# Reading a nanobody interface, one mutation at a time

Our target is an Asp23/Gls24 family envelope stress response protein from Actinomycetes: MSSEIADTIAAAVTGLPGVASLHAGMFGEVGTYLPGRRVVGVRVTESSTDIHVCIFADAAVRDTALRIRQAVSGLVTGPVNVTVEDVVGRGRDA

Our starting binder is a nanobody: QVQLQESGGGLVQAGGSLRLSCAASGRSISNYDVGWYRQAPGKEREFVATIKWSGSTNYADSVKGRFTISRDNAKNTVYLQMNSLKPEDTAVYYCAAKRLLPLGGIAIRIGGLYWGQGTQVTVSS

The two are predicted to dock like this:
């Protein structure tokens, strides 16, 4: 897999409203290794792309997860699986 | 809530095989991500393998090609088949599970993380 596709996916995901962060998975297992660094929460295989995230508690969690899947589906071929690992609070930003 | 019990650990010679079981009770594991961690004395706990609600599997590089994770929903059990065992595989092995709500191509974590008690695997040279 191209190491640069993982960066493109990560940028697209973290740029969506309501996304708090990418998440490495419950076991630390979700990521893409690149020279000298790791893209957390993005795993692209021949059969699927797996995305793990935290979403803000004040966001529409289901709708945000579906927008992630839609955005990533425009960047890769094959199934895109999105897992919301946690729902987290924002800091104070009224 | 789900309860997890590991079994199948023991003493084995290098090059040998073991099959660990993670038997679940209380709930069906079909909508869970389930995985295995291990911890050797004096080391941090490390990821070994996972099987996701979607059926997708992932392995630590140190075990890829030697270990296989699988799920038997009829027995409500997840297995770790460990082949070509090495002394560095010696550890306490834990299974863990995370419940998910699948919603048409996405999943949302619900509830907490559940751990088993662990089972000792010892690989002698």
């Amino acid at each position: 897999m191209s190491s640069e596709i993982a960066d493109t996916i990560a940028a697209a995901v973290t740029g969506l409203p309501g996304v708090a962060s990418l998440h490495a998975g419950m076991f630390g297992e979700v990521g893409t290794y690149l020279p000298g660094r790791r893209v957390v929460g993005v795993r692209v295989t021949e059969s699927s792309t797996d995305i793990h995230v935290c979403i803000f508690a004040d966001a529409a969690v289901r709708d945000t997860a579906l927008r992630i899947r839609q955005a990533v589906s425009g960047l890769v071929t094959g199934p895109v699986n999105v897992t919301v690992e946690d729902v987290v609070g924002r800091g104070r930003d009224a | 809530q789900v309860q997890l019990q590991e079994s199948g650990g023991g003493l084995v010679q290098a090059g040998g095989s073991l099959r660990l079981s993670c038997a679940a009770s209380g709930r069906s594991i079909s909508n869970y991500d389930v995985g295995w961690y291990r911890q050797a004395p004096g080391k941090e706990r490390e990821f070994v393998a996972t099987i996701k609600w979607s059926g997708s599997t992932n392995y630590a590089d140190s075990v890829k090609g030697r270990f296989t994770i699988s799920r038997d929903n009829a027995k409500n059990t997840v297995y770790l088949q460990m082949n070509s065992l090495k002394p560095e595989d010696t550890a306490v092995y834990y299974c863990a599970a995370k419940r998910l709500l699948p919603l048409g191509g996405i999943a949302i974590r619900i509830g907490g993380l559940y751990w088993g008690q662990g089972t000792q695997v010892t690989v002698s040279s």

Let's begin with the site. The target offers a loop containing Met26, Phe27 and Glu29, and a helical face running from Val61 to Arg69. It also offers strands: one runs from Val80 to Val84, with Glu85 just beyond it, and further strand residues include Arg43, Ser48, Asp50 and His52. Numbering is sequential along each chain and follows no antibody scheme.

At the start, the binder's CDR3 pairs its backbone with target Val82 and Val84 and leans against the helix. Its framework meets target Phe27, while CDR2 reaches Glu29 and Arg43.

Every structure and binding effect here is inferred by computation, not observed. Each trial mutates the best design so far, which we call the working design, and is judged against it.

## CDR3 along the strand and helix, and the edge of CDR2

We start in CDR3 with A107Y, and its predicted effect on binding is negative. Binder Ala107 makes backbone hydrogen bonds with target Val82 and Val84. With tyrosine, the complex can no longer be modelled reliably. Backbone pairing holds two chains close together, so a large ring may be hard to accommodate. We keep alanine.

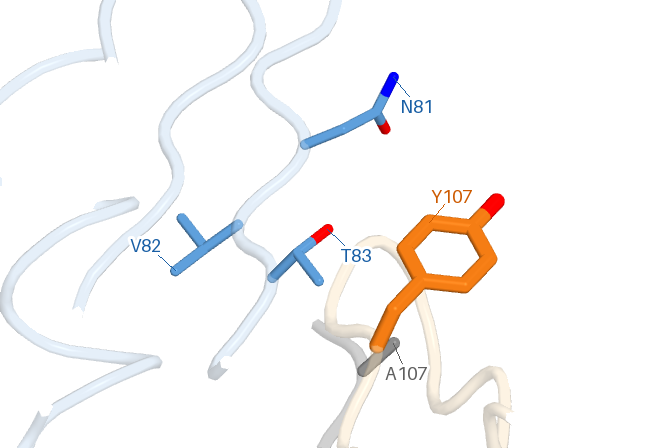
Here is A107Y, with the old side chain in gray, the new one in orange, and target Asn81, Val82 and Thr83 in blue. Dashes in these pictures mark polar contacts in a single prediction; the text goes by what most predictions agree on, which may be fewer bonds.

Introduced next door, I106V gives a predicted affinity that is conserved. Isoleucine rests against target Arg62, Ala65, Leu66 and Val82, and valine keeps the last three while trading Arg62 for Arg69. A slightly smaller hydrophobic group apparently serves as well, and Ile106 stays.

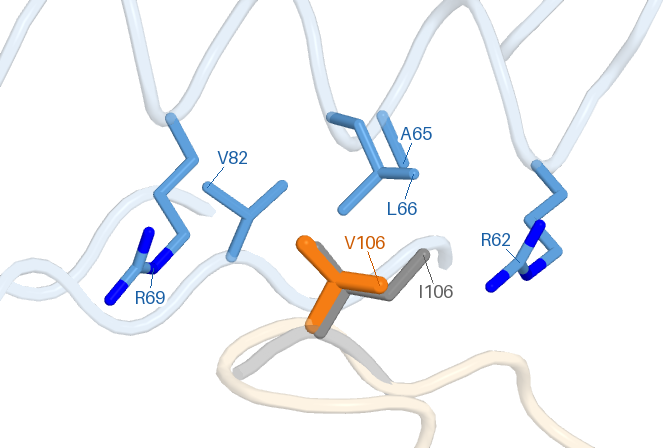
I106V is shown with target Arg62, Ala65, Leu66, Arg69 and Val82.

As for T57Y, in CDR2, this variant is expected to bind just like the working design. Both residues hydrogen-bond to target Arg43 through their backbone, which probably explains why the side chain matters so little. We retain threonine.

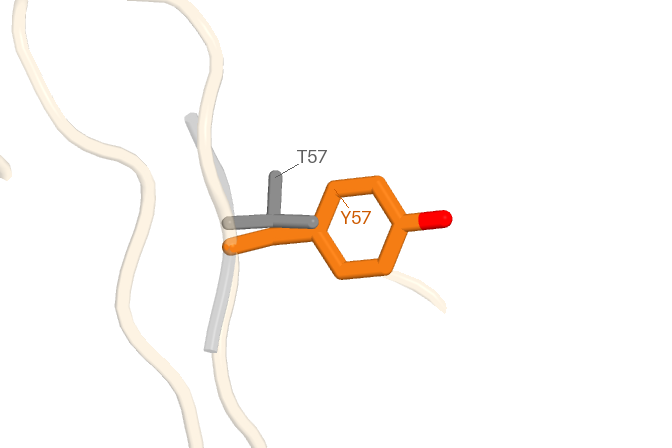
T57Y appears with no target residue near enough to draw.

Back in CDR3, the computed outcome for G105Y is a wash. Glycine only grazes target Arg69 and the stretch from Val80 to Val82, whereas tyrosine lies against Arg69. Binder Lys52 and Asn58 also gain hydrogen bonds to target His52 and Arg43, respectively. Extra contacts, then, need not make a better design, and glycine remains.

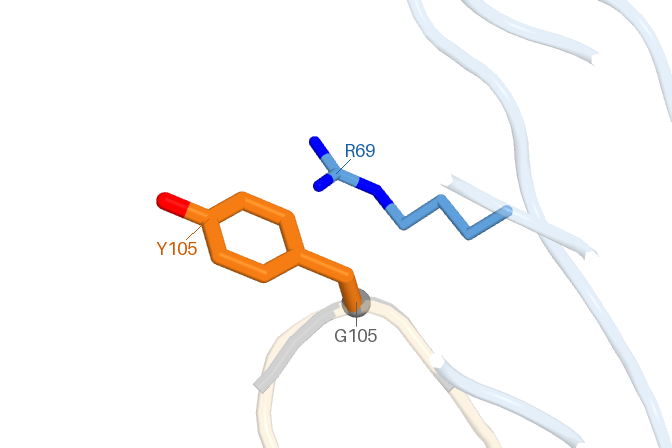
We see G105Y beside target Arg69.

One residue earlier, the modelled effect of G104N on binding is negative. Glycine has only glancing contact with target Leu66 and Arg69, and the asparagine variant has no dependable placement. The contacts don't explain this loss, though the loop may need a backbone shape that glycine adopts more easily.

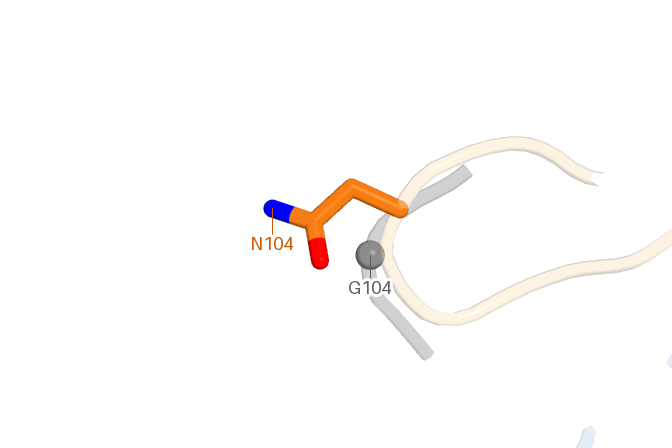
G104N is shown without target residues, none being close enough.

Further along CDR3, I108R gives a predicted affinity that is compromised. Isoleucine sits against target Val61 and Val84, a hydrophobic patch between helix and strand. Arginine leaves the binding geometry uncertain, plausibly because two valines offer nothing to compensate its charge.

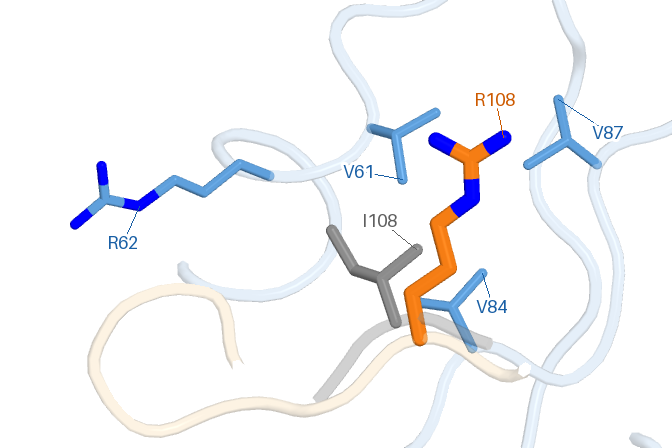
Target Val61, Arg62, Val84 and Val87 accompany I108R.

Returning to binder position 107, A107V is predicted to bind more loosely. Where alanine paired with target Val82 and Val84, we again get no trustworthy complex. Valine usually suits strands, so this suggests that even modest extra bulk is unwelcome here.

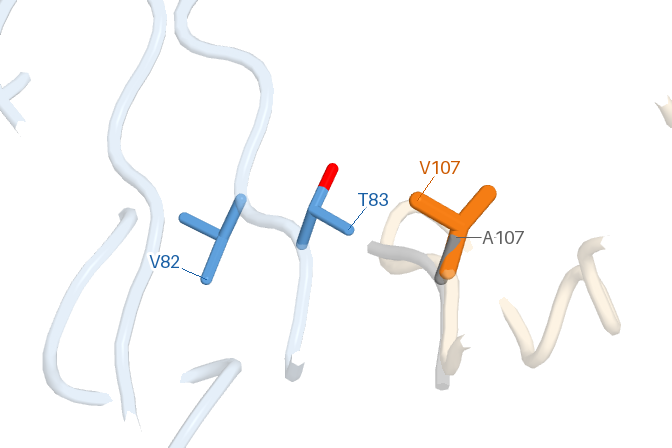
A107V sits alongside target Val82 and Thr83.

In CDR2, the predicted binding outcome for S54D is a wash. Serine brushes target Asn81, and aspartate finds no consistent partner. Elsewhere, binder Lys52 gains a hydrogen bond to target His52, and binder Lys98 gains contact with Phe27 and a salt bridge to Glu29. Meanwhile, binder Ile106 and Ile108 lose target Val82 and Val61, respectively. These shifts may cancel out, and we keep serine.

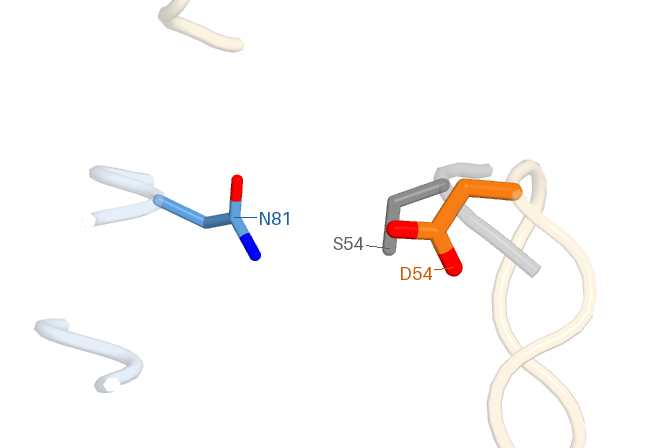
This view shows S54D with target Asn81.

The computed effect of A107K, in CDR3, is strongly negative. Alanine's pairing with the target strand gives way to an uncertain arrangement. Aromatic, branched and charged replacements have now all lost, so limited room is the simplest inference, with lysine's charge perhaps adding to the cost.

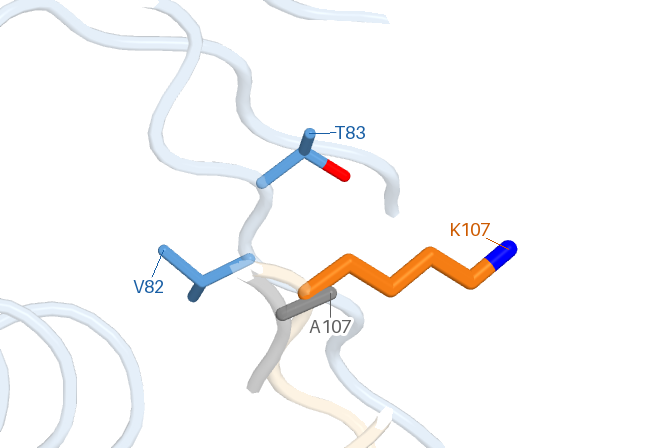
A107K is drawn with target Val82 and Thr83.

## Around the target's Met26 to Glu29 loop

Introduced into CDR2, N58K lowers the expected affinity. Asparagine hydrogen-bonds to the backbone of target Glu29 and rests against Arg43. The lysine variant cannot be placed with confidence. A longer side chain might miss that hydrogen bond while bringing positive charge toward the arginine. Our working design is still the starting sequence.

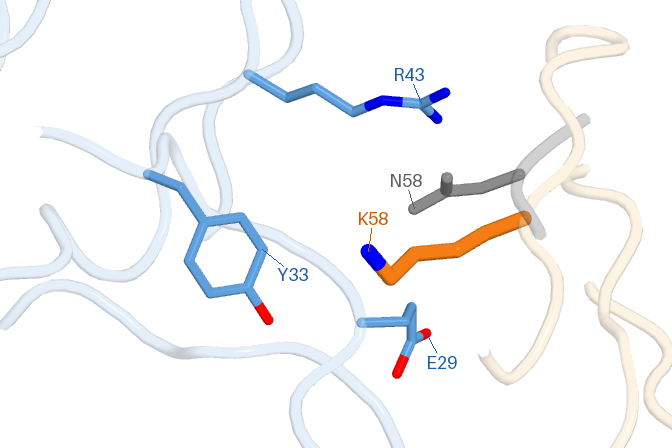
N58K appears among target Glu29, Tyr33 and Arg43.

With K98Y, near the base of CDR3, the binder is predicted to hold the target far more tightly. Lysine touches target Met26 and forms a salt bridge with Glu85. Tyrosine keeps the Met26 contact and gives up the salt bridge, while binder Trp53 gains contact with target Asn81. Aromatic rings often sit well against methionine, which may contribute, although the contacts alone don't explain so large a gain. We carry K98Y forward.

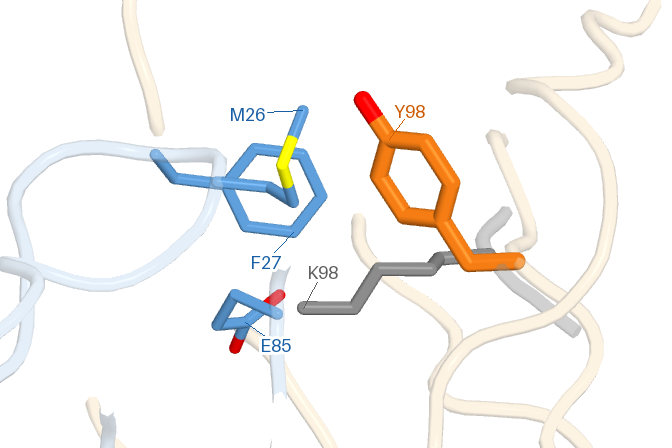
Here is K98Y with target Met26, Phe27 and Glu85.

The computed outcome for G35Y, in CDR1, is a gain over that new working design. Glycine has no lasting contact with the target. Tyrosine reaches target Met26 and Phe27 and hydrogen-bonds to Glu29, although binder Lys52 loses contact with target His52. A ring tipped with a hydroxyl seems well suited to this partly hydrophobic, partly acidic loop. G35Y joins the working design.

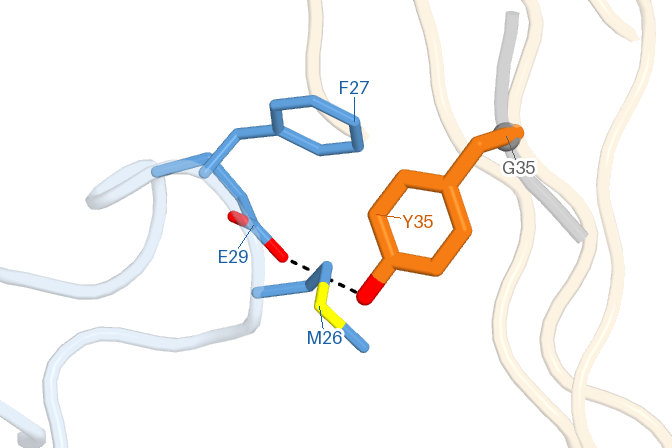
G35Y faces target Met26, Phe27 and Glu29.

## Across the target's strands to Glu85

Now S54D comes up again, with both tyrosines in place, and its predicted effect is strongly negative. Binder Ser54 by now lies against target Asn81. Aspartate keeps that contact but sits near target Asp50, a like charge. Hydrogen bonds from binder Ser56 to target Asp50 and from binder Tyr35 to target Glu29 disappear, as does binder Asn58's packing against Arg43, while binder Lys52 regains His52.

Repulsion is a reasonable reading, and serine stays. Notice that this same mutation was neutral earlier: a result belongs to the design in which it is tested.

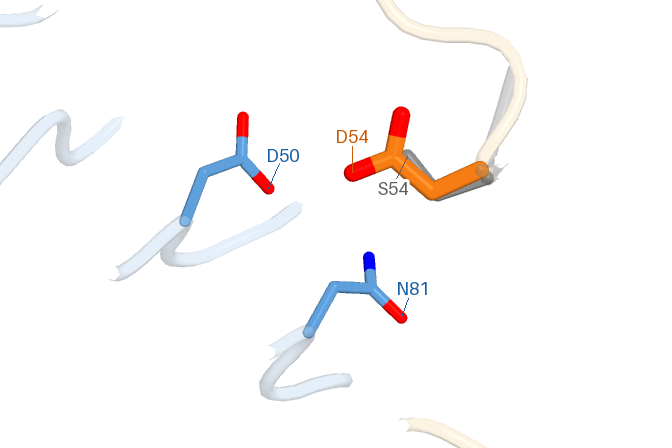
S54D is shown here with target Asp50 and Asn81.

Introduced into CDR3, R109N weakens the modelled affinity. Both residues make a backbone hydrogen bond with target Val84 and lie against Glu85, so the local contacts don't explain it. Losing a positive charge near that glutamate may matter, and binder Asn58 also stops resting on target Arg43.

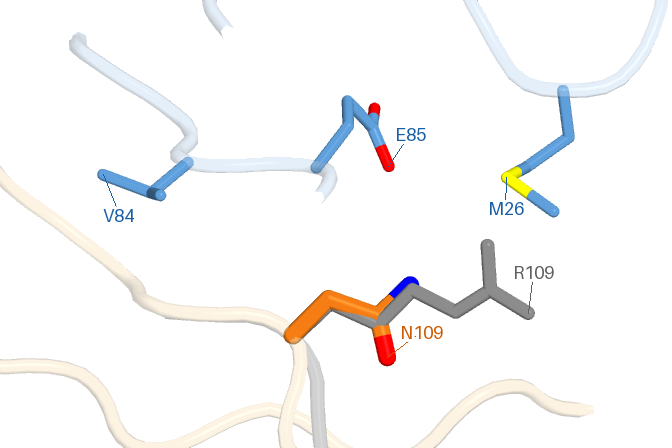
We see R109N with target Met26, Val84 and Glu85.

As for W53S, in CDR2, the variant is expected to bind far more loosely. Tryptophan covers target Asn81 and hydrogen-bonds to Thr83. With serine, no reliable complex emerges. Serine can form hydrogen bonds too, but presumably lacks the reach and broad surface needed here.

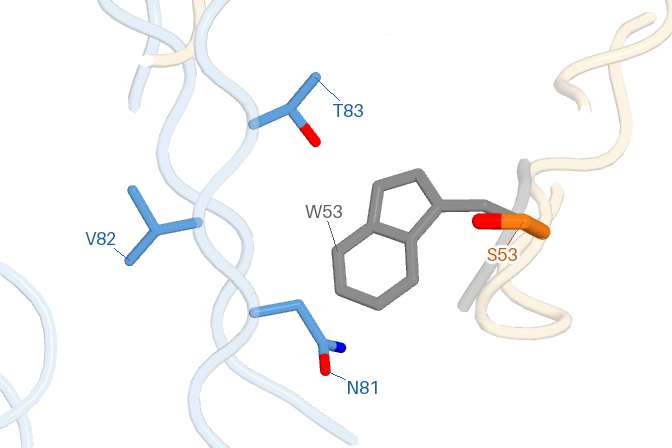
The W53S variant is laid onto the earlier design's pose, beside target Asn81, Val82 and Thr83.

In CDR1, the predicted binding outcome for D33N is a gain. Aspartate puts a negative charge near target Glu85. Asparagine, similar in size but neutral, only skims target Thr83 and Glu85, and binder Lys52 recovers contact with target His52. The benefit probably comes from relieving repulsion, since the new side chain touches so little. We carry D33N forward.

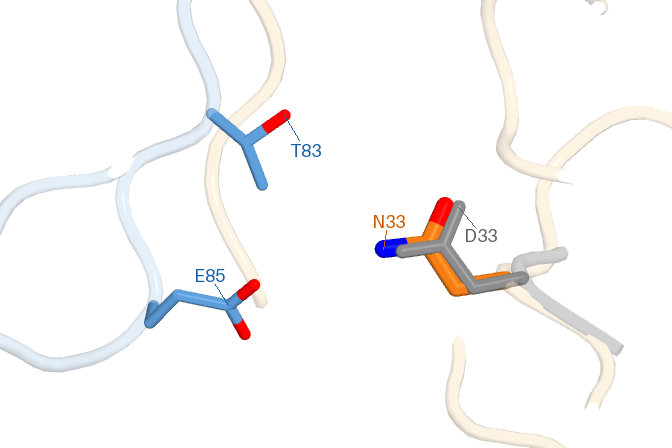
D33N appears near target Thr83 and Glu85.

The computed effect of W53Y, back in CDR2, is strongly negative. Tyrosine maintains neither of tryptophan's contacts with target Asn81 and Thr83. Binder Ser54 also loses Asn81, and binder Ser56 its hydrogen bond to Ser48. Binder Gly105 trades its backbone bond with target Val82 for one to Arg69, and binder Trp115 picks up target Phe27. Taken with the serine result, this suggests that the position needs tryptophan's particular size and hydrogen-bond geometry.

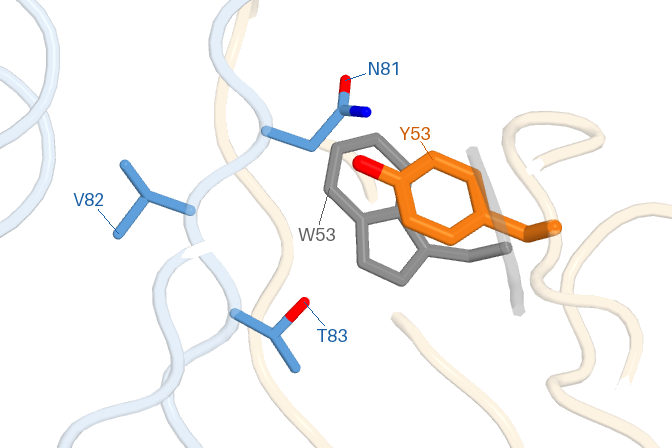
W53Y is drawn with target Asn81, Val82 and Thr83.

Placed in CDR3, R109Y gives a predicted affinity that is severely compromised. The backbone bond to target Val84 and the contact with Glu85 both survive, while binder Asn58 again loses its packing against target Arg43. Both replacements at this position remove a positive charge, which could be their shared problem. The contacts don't tell us why tyrosine's loss is so large.

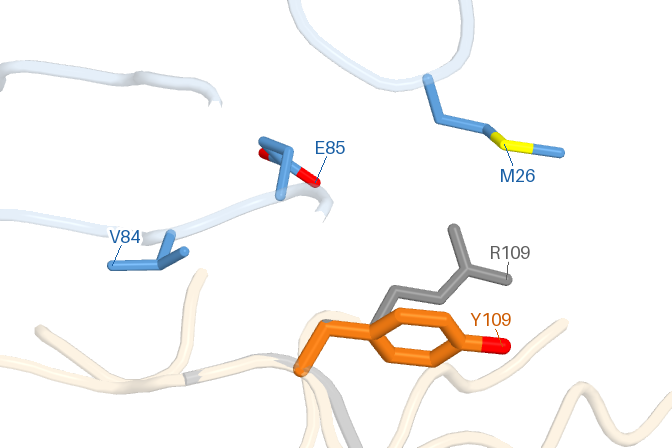
Target Met26, Val84 and Glu85 accompany R109Y.

With L100R, also in CDR3, the binder is predicted to hold the target far more loosely. Leucine makes only faint contact with target Thr83, yet arginine leaves the complex unresolved. Direct contacts can't account for that. Perhaps leucine supports the loop's shape, or a long charged group fits poorly there.

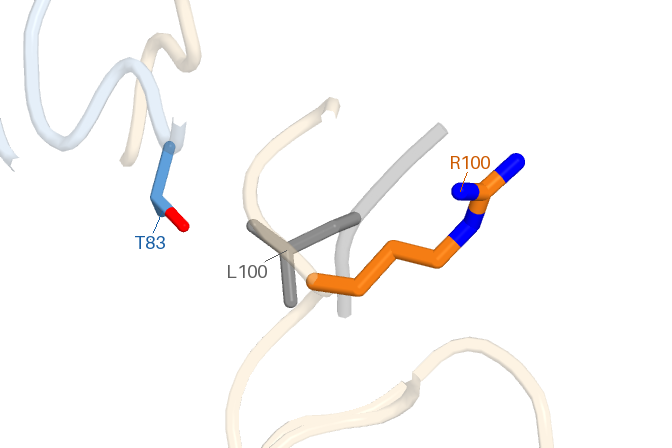
The L100R variant is overlaid on the earlier design's pose, with target Thr83.

## The whole interface

The best design overall carries K98Y, G35Y and D33N, and its predicted binding is far better than that of the start. Here is its sequence: QVQLQESGGGLVQAGGSLRLSCAASGRSISNYNVYWYRQAPGKEREFVATIKWSGSTNYADSVKGRFTISRDNAKNTVYLQMNSLKPEDTAVYYCAAYRLLPLGGIAIRIGGLYWGQGTQVTVSS

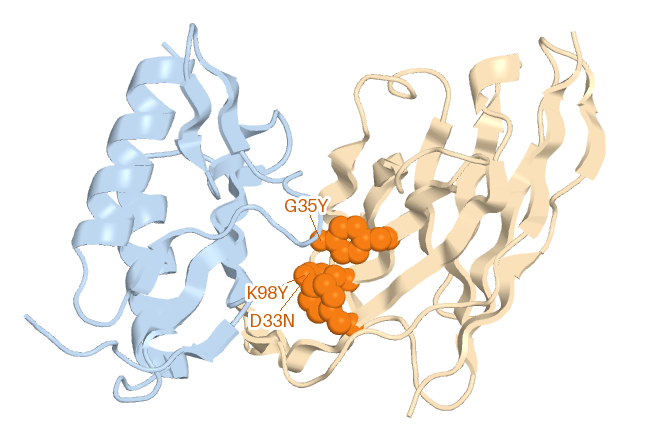
The final complex has the target in pale blue and the binder in pale orange, with orange spheres marking side chains that differ from the start.

So what does this target want? At its Met26 to Glu29 loop, the predictions favor aromatic side chains. Binder Tyr35 and Tyr98 both meet Met26, and in the final model they hydrogen-bond to target Glu29 and Glu85, respectively. Framework Tyr37 and Phe47 lie against target Phe27.

Along the target's Val82 to Val84 strand, they favor backbone pairing through binder Gly105, Ala107 and Arg109, with a small side chain at 107 and arginine kept at 109. Between these, hydrophobic residues reach the helix: isoleucine or valine at 106, and isoleucine at 108. In CDR2, they favor Trp53 over target Asn81 and Thr83, and the neutral, polar Ser54 and Asn58.

The predictions argue against acidic residues at binder positions 33 and 54, near target Glu85 and Asp50, and against bulk at 107 or positive side chains at 58, 100 and 108. They also favor leaving binder Leu100 and Gly104 in place, however little these seem to touch the target.